# Mutational analysis of an antibody Fv against an SCP2 domain-containing protein

Target, SCP2 domain-containing protein: MTDATVTPQMVFDQMPSRFLPEAAGKTRATVQIELSGEQGGVWTVRIAEGRCAVHSGAADKPDVVMSATAEDYVKIRIGRLDPIKAAMPGGALTIKGSYGVAIKFAKMFRRDT

Starting Fv, numbered sequentially along each chain: VH: QVQLQESGPGLVKPSETLSLTCTVSGFSVSDGFSHWVRQAPGKGLEWLGVIILGRLIHYNTPFTSRLTISVDTSKNQFSLKLSSVTAADTAVYYCAREDDDALAHWGQGTLVTVSS VL: EIVLTQSPDFQSVTPKEKVTITCRASQSAGRFLHWYQQKPDQSPKLLIKHISELASGIPSRFSGSGSGTDFTLTINSLEAEDAATYYCQQNWEYPVTFGQGTKLEIK

This is the structural model for those sequences.
Amino acid sequence: MTDATVTPQMVFDQMPSRFLPEAAGKTRATVQIELSGEQGGVWTVRIAEGRCAVHSGAADKPDVVMSATAEDYVKIRIGRLDPIKAAMPGGALTIKGSYGVAIKFAKMFRRDT
Amino acid sequence: QVQLQESGPGLVKPSETLSLTCTVSGFSVSDGFSHWVRQAPGKGLEWLGVIILGRLIHYNTPFTSRLTISVDTSKNQFSLKLSSVTAADTAVYYCAREDDDALAHWGQGTLVTVSS
Amino acid sequence: EIVLTQSPDFQSVTPKEKVTITCRASQSAGRFLHWYQQKPDQSPKLLIKHISELASGIPSRFSGSGSGTDFTLTINSLEAEDAATYYCQQNWEYPVTFGQGTKLEIK
Repeated sequence: MTDATVTPQMVFDQMPSRFLPEAAGKTRATVQIELSGEQGGVWTVRIAEGRCAVHSGAADKPDVVMSATAEDYVKIRIGRLDPIKAAMPGGALTIKGSYGVAIKFAKMFRRDT
Repeated sequence: QVQLQESGPGLVKPSETLSLTCTVSGFSVSDGFSHWVRQAPGKGLEWLGVIILGRLIHYNTPFTSRLTISVDTSKNQFSLKLSSVTAADTAVYYCAREDDDALAHWGQGTLVTVSS
Repeated sequence: EIVLTQSPDFQSVTPKEKVTITCRASQSAGRFLHWYQQKPDQSPKLLIKHISELASGIPSRFSGSGSGTDFTLTINSLEAEDAATYYCQQNWEYPVTFGQGTKLEIK
């Protein structure tokens, strides 16, 4: 699958099937992801009891809110943009709340190449 | 278990560079969240910056042009350099580390005086 | 940037009484609000994380409450050893900020 055909909705639709329960361990977290631009939107990912559930829309009390353009977020998810560089000041990814949850979240999903 | 210890010169001349090192035991500086915080005499706590996973750095806004935070993984240390110091930089400097989002581990602090 | 304003700046207090310290954030800090105690010539010590979670080894007379922009630290039965300066701190967003501090002294 080339970069041009991967959309944010596809990424979120695939999250439960790509979820790695061992990497999540006992983590309980609500992760909100806000994407601007074409095909953007707001998604909430809830991690609990070794499971991952994804919903459209914002959470009431997220543990972390990650913001990016839709294009940049897809690049991060398919391995075309380094998430650590993206999270630096002025980078493509803005994080509010728990950076610790954000770091764990990044490790909880298998990537396709 | 986790221990942090600040070290460095206690006296720095104006316009020179303040340089401090925090030696960490119990965890690797390549993991987690390592912070610098200072406190001017009789004043409150002032956050300076953080280095995350030994790579991702955020600085407090007034210090972005003068402050450098770095790590030495072989010695399990992280360091602070503050350039062009003035008397306003006289403070006790603390290193600290997060546990579950909060600053649970602090060094004992070291006083740095900026004076001629 | 989230500015934290504590009240009061200073309070002279009587042992055994209830003490309340407030922290107001200029914008929502969510649950990312923590409290520290600092005794003279000592490093800050974590008391409470995430508004209301007591840190390890902290006596149950300390409690925290609040949400969003208004937070409270309570000491339910003040002890002489609680004379210290107290700070709230947020890390919902960078830069991390502290309140200006509240100094408690024993009468």

All structures and outcomes described here were predicted by a model, and none was measured experimentally.

## Candidate 1

Heavy leucine 53 was mutated to tryptophan, heavy arginine 55 to isoleucine and light tryptophan 92 to leucine. The heavy residues had contacted target Ile103 and Ile84, respectively. Light Trp92 had rested against target Val65, Lys96 and Gly97, with a backbone hydrogen bond to Gly97.

The combination was predicted to be severely damaging, and the starting design remained the reference. No reliable complex was obtained, so contacts could not explain the loss.

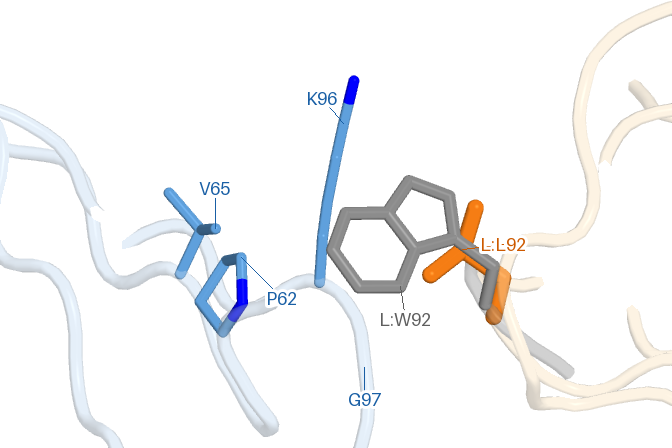
Light tryptophan 92 (gray) to leucine (orange), with target Pro62, Val65, Lys96 and Gly97 (blue). Only one of the repeated predictions is pictured each time, with dashes for its possible hydrogen bonds; the text goes by what most predictions agree on, which may be fewer bonds.

## Candidate 2

Light alanine 29 was changed to valine and light tyrosine 94 to lysine. The alanine had made no stable target contact, whereas the tyrosine had packed against target Tyr99.

Predicted binding was greatly improved, and this candidate became the reference. Light Val29 stayed off the target and light Lys94 only grazed target Tyr99, so the contacts left the gain unexplained.

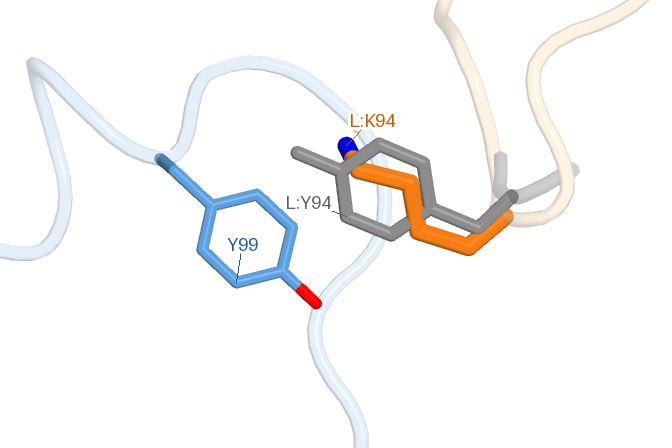
Light tyrosine 94 to lysine, with target Tyr99.

## Candidate 3

Heavy histidine 58 to proline was paired with heavy aspartate 101 to leucine. The histidine had touched target Pro89 and hydrogen-bonded to Tyr99, and the aspartate had hydrogen-bonded to target Ser98.

By the model, this candidate was much less likely to bind. These hydrogen bonds disappeared, and packing at target Ala87, Pro89 and Ile103 diminished. A new bond from heavy Tyr59 to target Tyr99 apparently did not compensate.

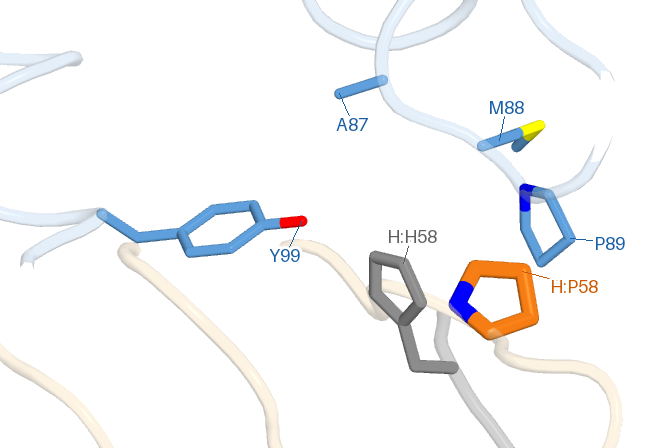
Heavy histidine 58 to proline, with target Ala87, Met88, Pro89 and Tyr99.

## Candidate 4

The mutations were heavy arginine 55 to alanine, heavy aspartate 101 to leucine and light tryptophan 92 to glutamate. In the reference, the arginine had formed a salt bridge with target Asp82 and touched Ile84. The aspartate had engaged target Ser98, and the tryptophan target Val65, Lys96 and Gly97.

Predicted binding was sharply reduced. The model could not place the Fv reliably, perhaps because polar and nonpolar anchors were removed together.

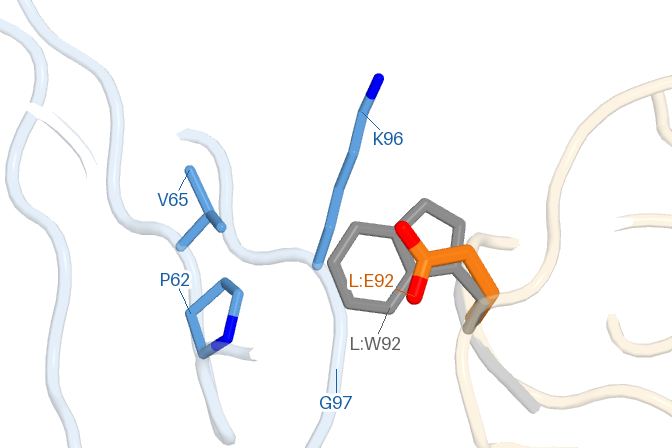
Light tryptophan 92 to glutamate, overlaid on the earlier pose, with target Pro62, Val65, Lys96 and Gly97.

## Candidate 5

Heavy arginine 55 was mutated to phenylalanine, heavy leucine 56 to alanine and light asparagine 91 to glutamate. On the target, the arginine had contacted Asp82 and Ile84, the leucine had covered Ala87, Met88 and Tyr99, and the asparagine had brushed Gly97.

The set was predicted to be damaging. Heavy Phe55 reached target Ala87, Ile95, Tyr99 and Ile103, but heavy Leu53 lost Ile103 and heavy Ala56 made little contact. The new aromatic packing probably failed to offset these losses and the missing salt bridge.

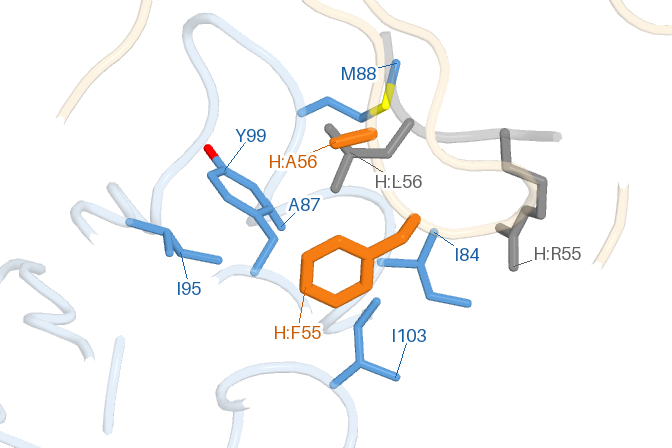
Heavy arginine 55 to phenylalanine and leucine 56 to alanine, with the old binder overlaid on the new pose, near target Ile84, Ala87, Met88, Tyr99 and Ile103.

## Candidate 6

Heavy phenylalanine 33 was changed to isoleucine, heavy histidine 58 to phenylalanine and light glycine 30 to isoleucine. Heavy Phe33 had contacted target Tyr99 and Ile103, and heavy His58 target Pro89 and Tyr99. The glycine had lacked a stable partner.

These mutations were predicted to be advantageous and were carried into the reference. Heavy Ile33 kept the same partners, while heavy Phe58 exchanged a hydrogen bond for packing against target Tyr99. Light Lys94 also settled against that ring, and light Ile30 grazed target Pro62. A more nonpolar enclosure of target Tyr99 may have produced the gain.

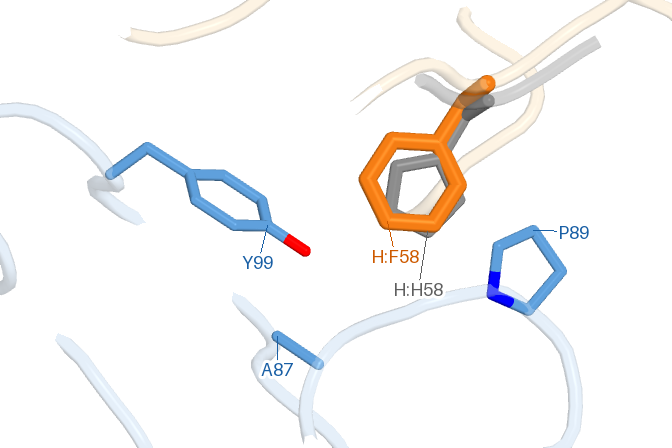
Heavy histidine 58 to phenylalanine, with target Ala87, Pro89 and Tyr99.

## Candidate 7

Heavy isoleucine 33 to valine was combined with light phenylalanine 32 to lysine and light tryptophan 92 to leucine. On the target, the isoleucine had touched Tyr99 and Ile103, the phenylalanine Asp63, Gly97 and Ser98, and the tryptophan Val65, Lys96 and Gly97.

A large reduction in predicted binding followed. Light Lys32 hydrogen-bonded to the target Asp63 backbone, but light Arg31 lost its salt bridge to that residue. Heavy Val33 and light Leu92 covered less of the target, suggesting that they were too small.

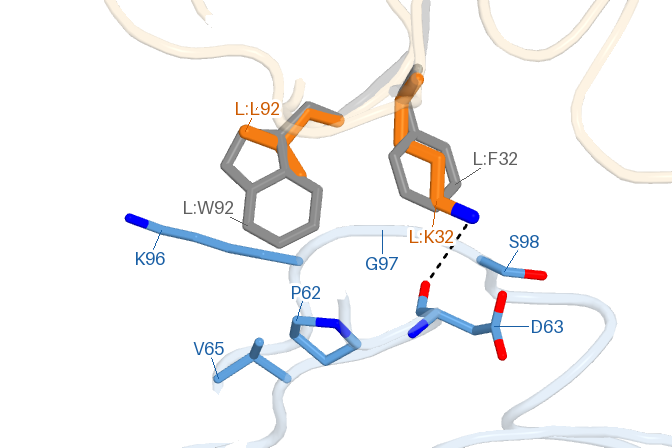
Light phenylalanine 32 to lysine and tryptophan 92 to leucine, with target Asp63, Val65, Lys96 and Gly97.

## Candidate 8

Heavy leucine 53, which lay against target Ile103, was mutated to isoleucine. Light glutamate 93, salt-bridged to target Lys96, was mutated to glutamine.

The pair was predicted to be tolerated, and the reference was retained. Heavy Ile53 still met target Ile103, while light Gln93 packed against and hydrogen-bonded to target Lys96. A neutral polar partner seemed sufficient for this lysine.

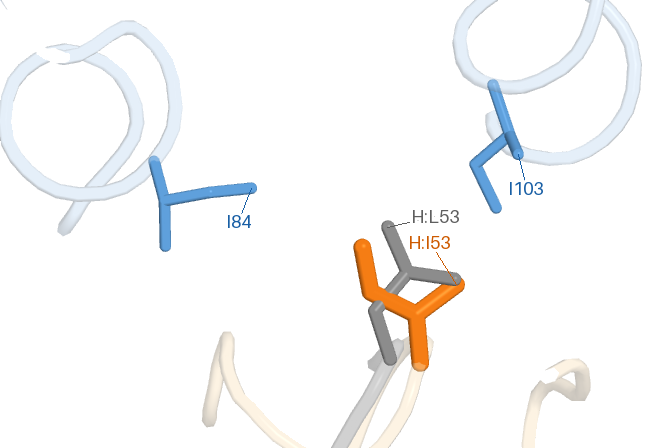
Heavy leucine 53 to isoleucine, with target Ile84 and Ile103.

## Candidate 9

The heavy chain received isoleucine 52 to arginine, arginine 55 to lysine and aspartate 101 to glutamate. The original residues had contacted target Tyr99, Asp82 with Ile84, and Ser98, respectively.

Binding was far less likely, by the model. Heavy Glu101 preserved the bond to target Ser98, but heavy Lys55 did not bridge to target Asp82. Heavy Arg52 lay against target Tyr99 while heavy Ile33 and Phe58 lost their packing there, suggesting that the long, charged side chain disturbed the nonpolar cluster.

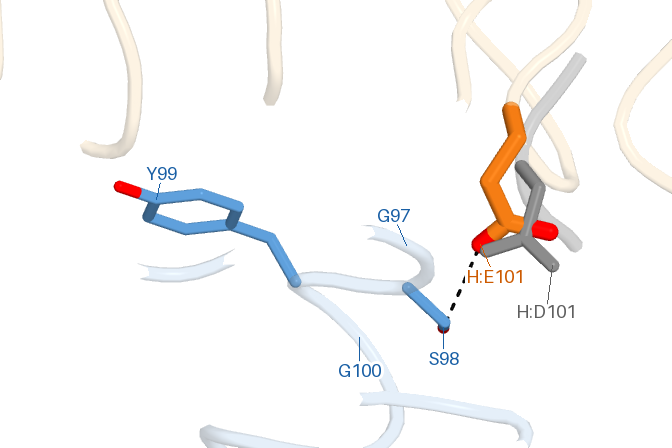
Heavy aspartate 101 to glutamate, with target Gly97, Ser98, Tyr99 and Gly100.

## Candidate 10

Heavy isoleucine 52, a partner of target Tyr99, was changed to methionine. Light tryptophan 92, which covered target Val65, Lys96 and Gly97, was changed to glutamine.

Predicted binding was reduced. The Fv shifted, with light Gln92 bonding to the target Ser98 backbone and heavy Asp100 forming a salt bridge with target Lys104. Heavy Ile33 left target Tyr99 and heavy Phe58 left target Pro89. The tryptophan ring may have helped to hold the original orientation.

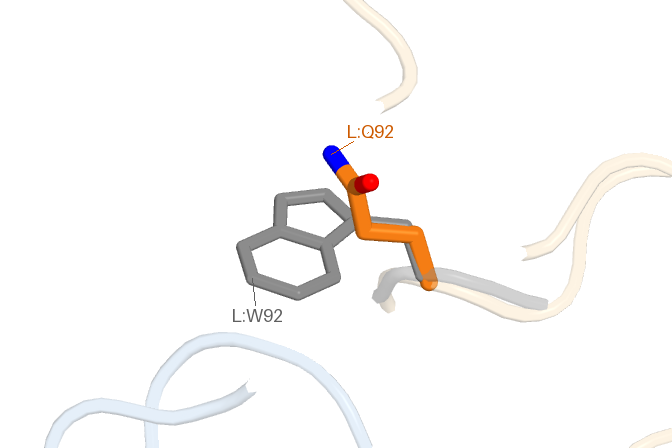
Light tryptophan 92 to glutamine, with the old binder overlaid on the new pose and no target residue near enough to draw.

## Candidate 11

The mutations were heavy leucine 53 to glycine, light tryptophan 92 to leucine and light lysine 94 to tyrosine. The old side chains had met target Ile103, the patch around Val65, and Tyr99, respectively.

This candidate was less likely to bind, by the model. Light Tyr94 still packed against target Tyr99, but light Leu92 kept only the backbone bond and heavy Gly53 scarcely reached target Ile103. Reduced packing and loss of the heavy Arg55 salt bridge were plausible causes.

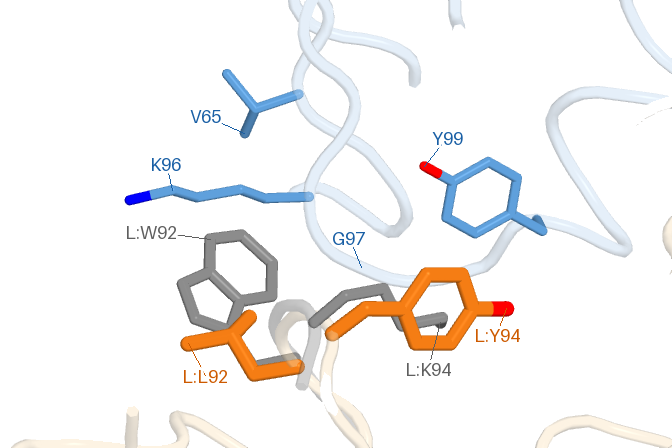
Light tryptophan 92 to leucine and lysine 94 to tyrosine, with target Val65, Lys96, Gly97 and Tyr99.

## Candidate 12

Heavy isoleucine 52 to methionine accompanied light phenylalanine 32 to tyrosine and light tryptophan 92 to tyrosine. The isoleucine had touched target Tyr99, and the aromatic pair had spanned target Asp63, Val65 and Lys96 through Ser98.

The changes were predicted to be highly damaging. Heavy Met52 kept its contact, and light Tyr32 bonded to the target Asp63 backbone but left Gly97. Light Tyr92 missed target Val65, suggesting that ring shape mattered beyond aromatic character.

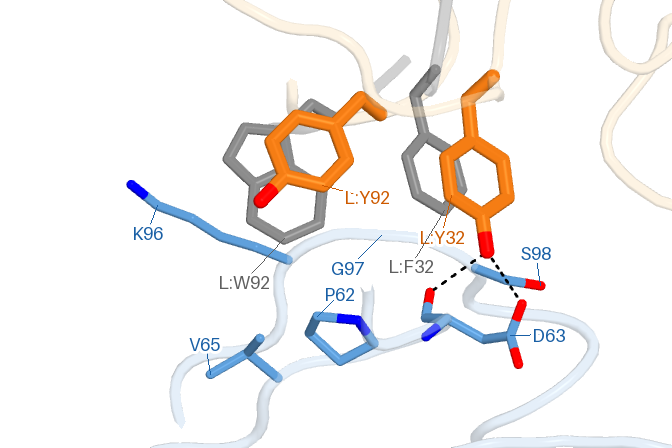
Light phenylalanine 32 and tryptophan 92, each to tyrosine, with target Asp63, Val65, Lys96 and Gly97.

## Candidate 13

The light chain received arginine 31 to histidine, phenylalanine 32 to arginine and tryptophan 92 to tyrosine. Light Arg31 had formed a salt bridge with target Asp63, and the rings had covered target Asp63, Val65 and Lys96 through Ser98.

The result was reduced predicted binding. Light Arg32 took over the salt bridge, and light His31 met target Lys61. Lost contacts from light position 92 to target Val65, and from heavy Asp101 to target Ser98, may have outweighed these replacements.

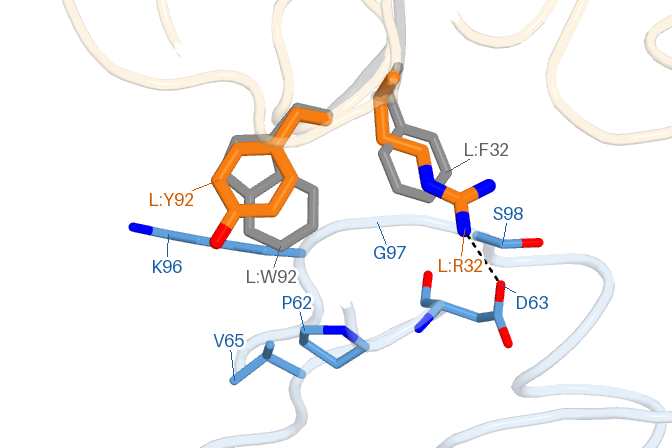
Light phenylalanine 32 to arginine and tryptophan 92 to tyrosine, with target Asp63, Val65, Gly97 and Ser98.

## Candidate 14

Heavy glycine 32 was mutated to aspartate and heavy serine 34 to tryptophan. Neither had touched the target consistently.

Predicted binding was essentially unchanged, and the mutations were not kept. The new side chains also lacked stable target contacts, which probably explained the tolerance.

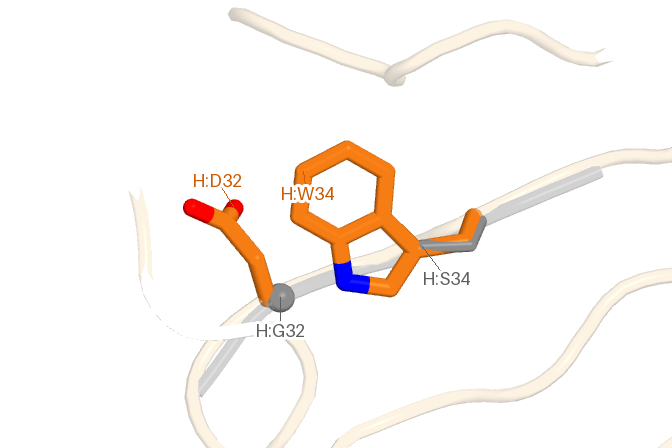
Heavy glycine 32 to aspartate and serine 34 to tryptophan, with no target residue near enough to draw.

## Candidate 15

Heavy aspartate 31 was changed to isoleucine, heavy leucine 53 to glycine and light tryptophan 92 to leucine. The aspartate had lacked a stable partner, whereas the others had covered target Ile103 and the Val65 patch, respectively.

Together they were predicted to be damaging. Neither new heavy residue engaged the target, and light Leu92 retained only target Lys96 and the Gly97 backbone bond. Lost nonpolar contact probably outweighed a new bond from light Arg31 to the target Pro62 backbone.

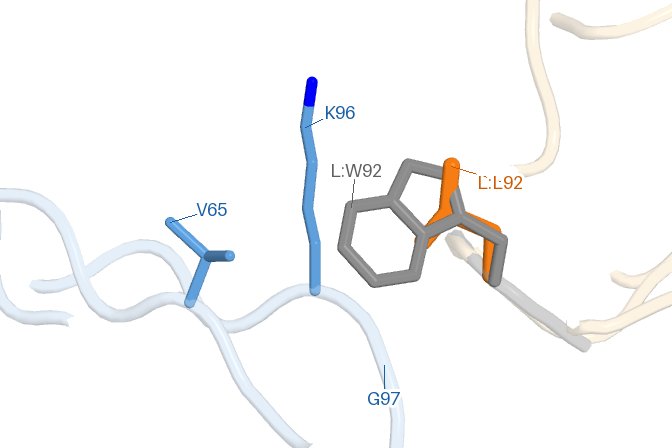
Light tryptophan 92 to leucine, with target Val65, Lys96 and Gly97.

## Candidate 16

Heavy phenylalanine 58 to tyrosine was paired with light lysine 94 to methionine. Both old residues had adjoined target Tyr99, and the phenylalanine also target Pro89.

The model predicted that the pair would be tolerated, and the reference stood. Packing was preserved, and heavy Tyr58 added hydrogen bonds to target Tyr99 and the Ala87 backbone. These may merely have repaid the cost of removing its hydroxyl from water.

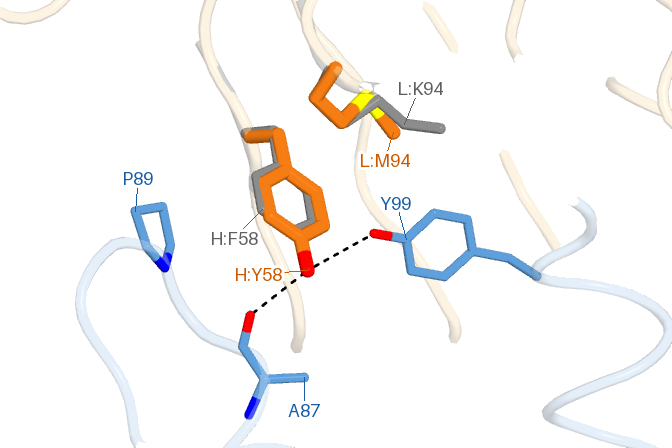
Heavy phenylalanine 58 to tyrosine and light lysine 94 to methionine, with target Ala87, Pro89 and Tyr99.

## Candidate 17

In the light chain, arginine 31 was mutated to histidine, phenylalanine 32 to tyrosine and lysine 94 to isoleucine. On the target, the arginine had paired with Asp63, the phenylalanine had touched Asp63, Gly97 and Ser98, and the lysine Tyr99.

By the model, binding became less likely. Light Ile94 kept its contact, and light Tyr32 again traded target Gly97 for the Asp63 backbone. Loss of the Asp63 salt bridge and of heavy Asp101 packing against target Ser98 may have contributed.

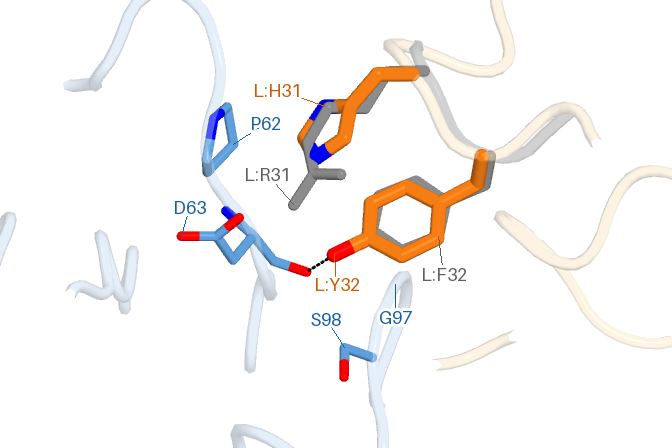
Light phenylalanine 32 to tyrosine and arginine 31 to histidine, with target Pro62, Asp63, Gly97 and Ser98.

## Candidate 18

Heavy arginine 55 was changed to tyrosine and light glutamate 93 to leucine. They had formed salt bridges with target Asp82 and Lys96, respectively, and the arginine had also touched target Ile84.

Predicted binding was reduced. Heavy Tyr55 only skimmed target Ile84, and light Leu93 rested against target Lys96. Packing alone apparently could not replace the charge pairing.

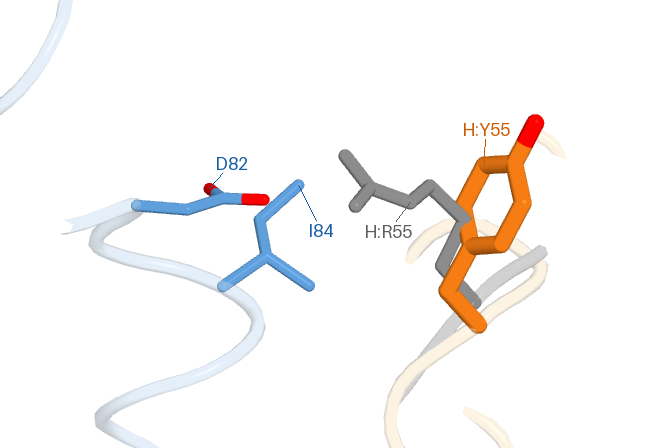
Heavy arginine 55 to tyrosine, with target Asp82 and Ile84.

## Final design and target preferences

The best design was candidate 6, whose predicted binding was greatly improved over the start. It carried heavy Ile33 and Phe58 with light Val29, Ile30 and Lys94.

Final Fv: VH: QVQLQESGPGLVKPSETLSLTCTVSGFSVSDGISHWVRQAPGKGLEWLGVIILGRLIFYNTPFTSRLTISVDTSKNQFSLKLSSVTAADTAVYYCAREDDDALAHWGQGTLVTVSS VL: EIVLTQSPDFQSVTPKEKVTITCRASQSVIRFLHWYQQKPDQSPKLLIKHISELASGIPSRFSGSGSGTDFTLTINSLEAEDAATYYCQQNWEKPVTFGQGTKLEIK

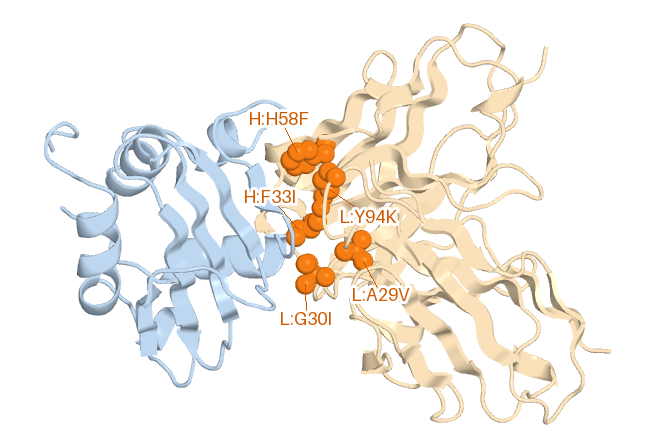
The final complex, with the target in pale blue, the binder in pale orange and side chains differing from the start as orange spheres.

The predictions favored a nonpolar surround for target Tyr99, Ile103 and Ala87 through Pro89, supplied by branched aliphatic residues at heavy 33, 52, 53 and 56 and phenylalanine or tyrosine at heavy 58. Light Phe32 and Trp92 were preferred over the surface around target Gly97. The favored polar pairs were heavy Arg55 with target Asp82, heavy Asp101 with target Ser98, and light Arg31 with target Asp63. Light 93 accepted glutamate or glutamine opposite target Lys96, and light 94 accepted flexible lysine or methionine.

The predictions argued against shrinking the aliphatic residues or replacing heavy Arg55 or Asp101 or light Arg31, Phe32 or Trp92, even conservatively. Because mutations were always made in combination, each preference remained an inference about its position.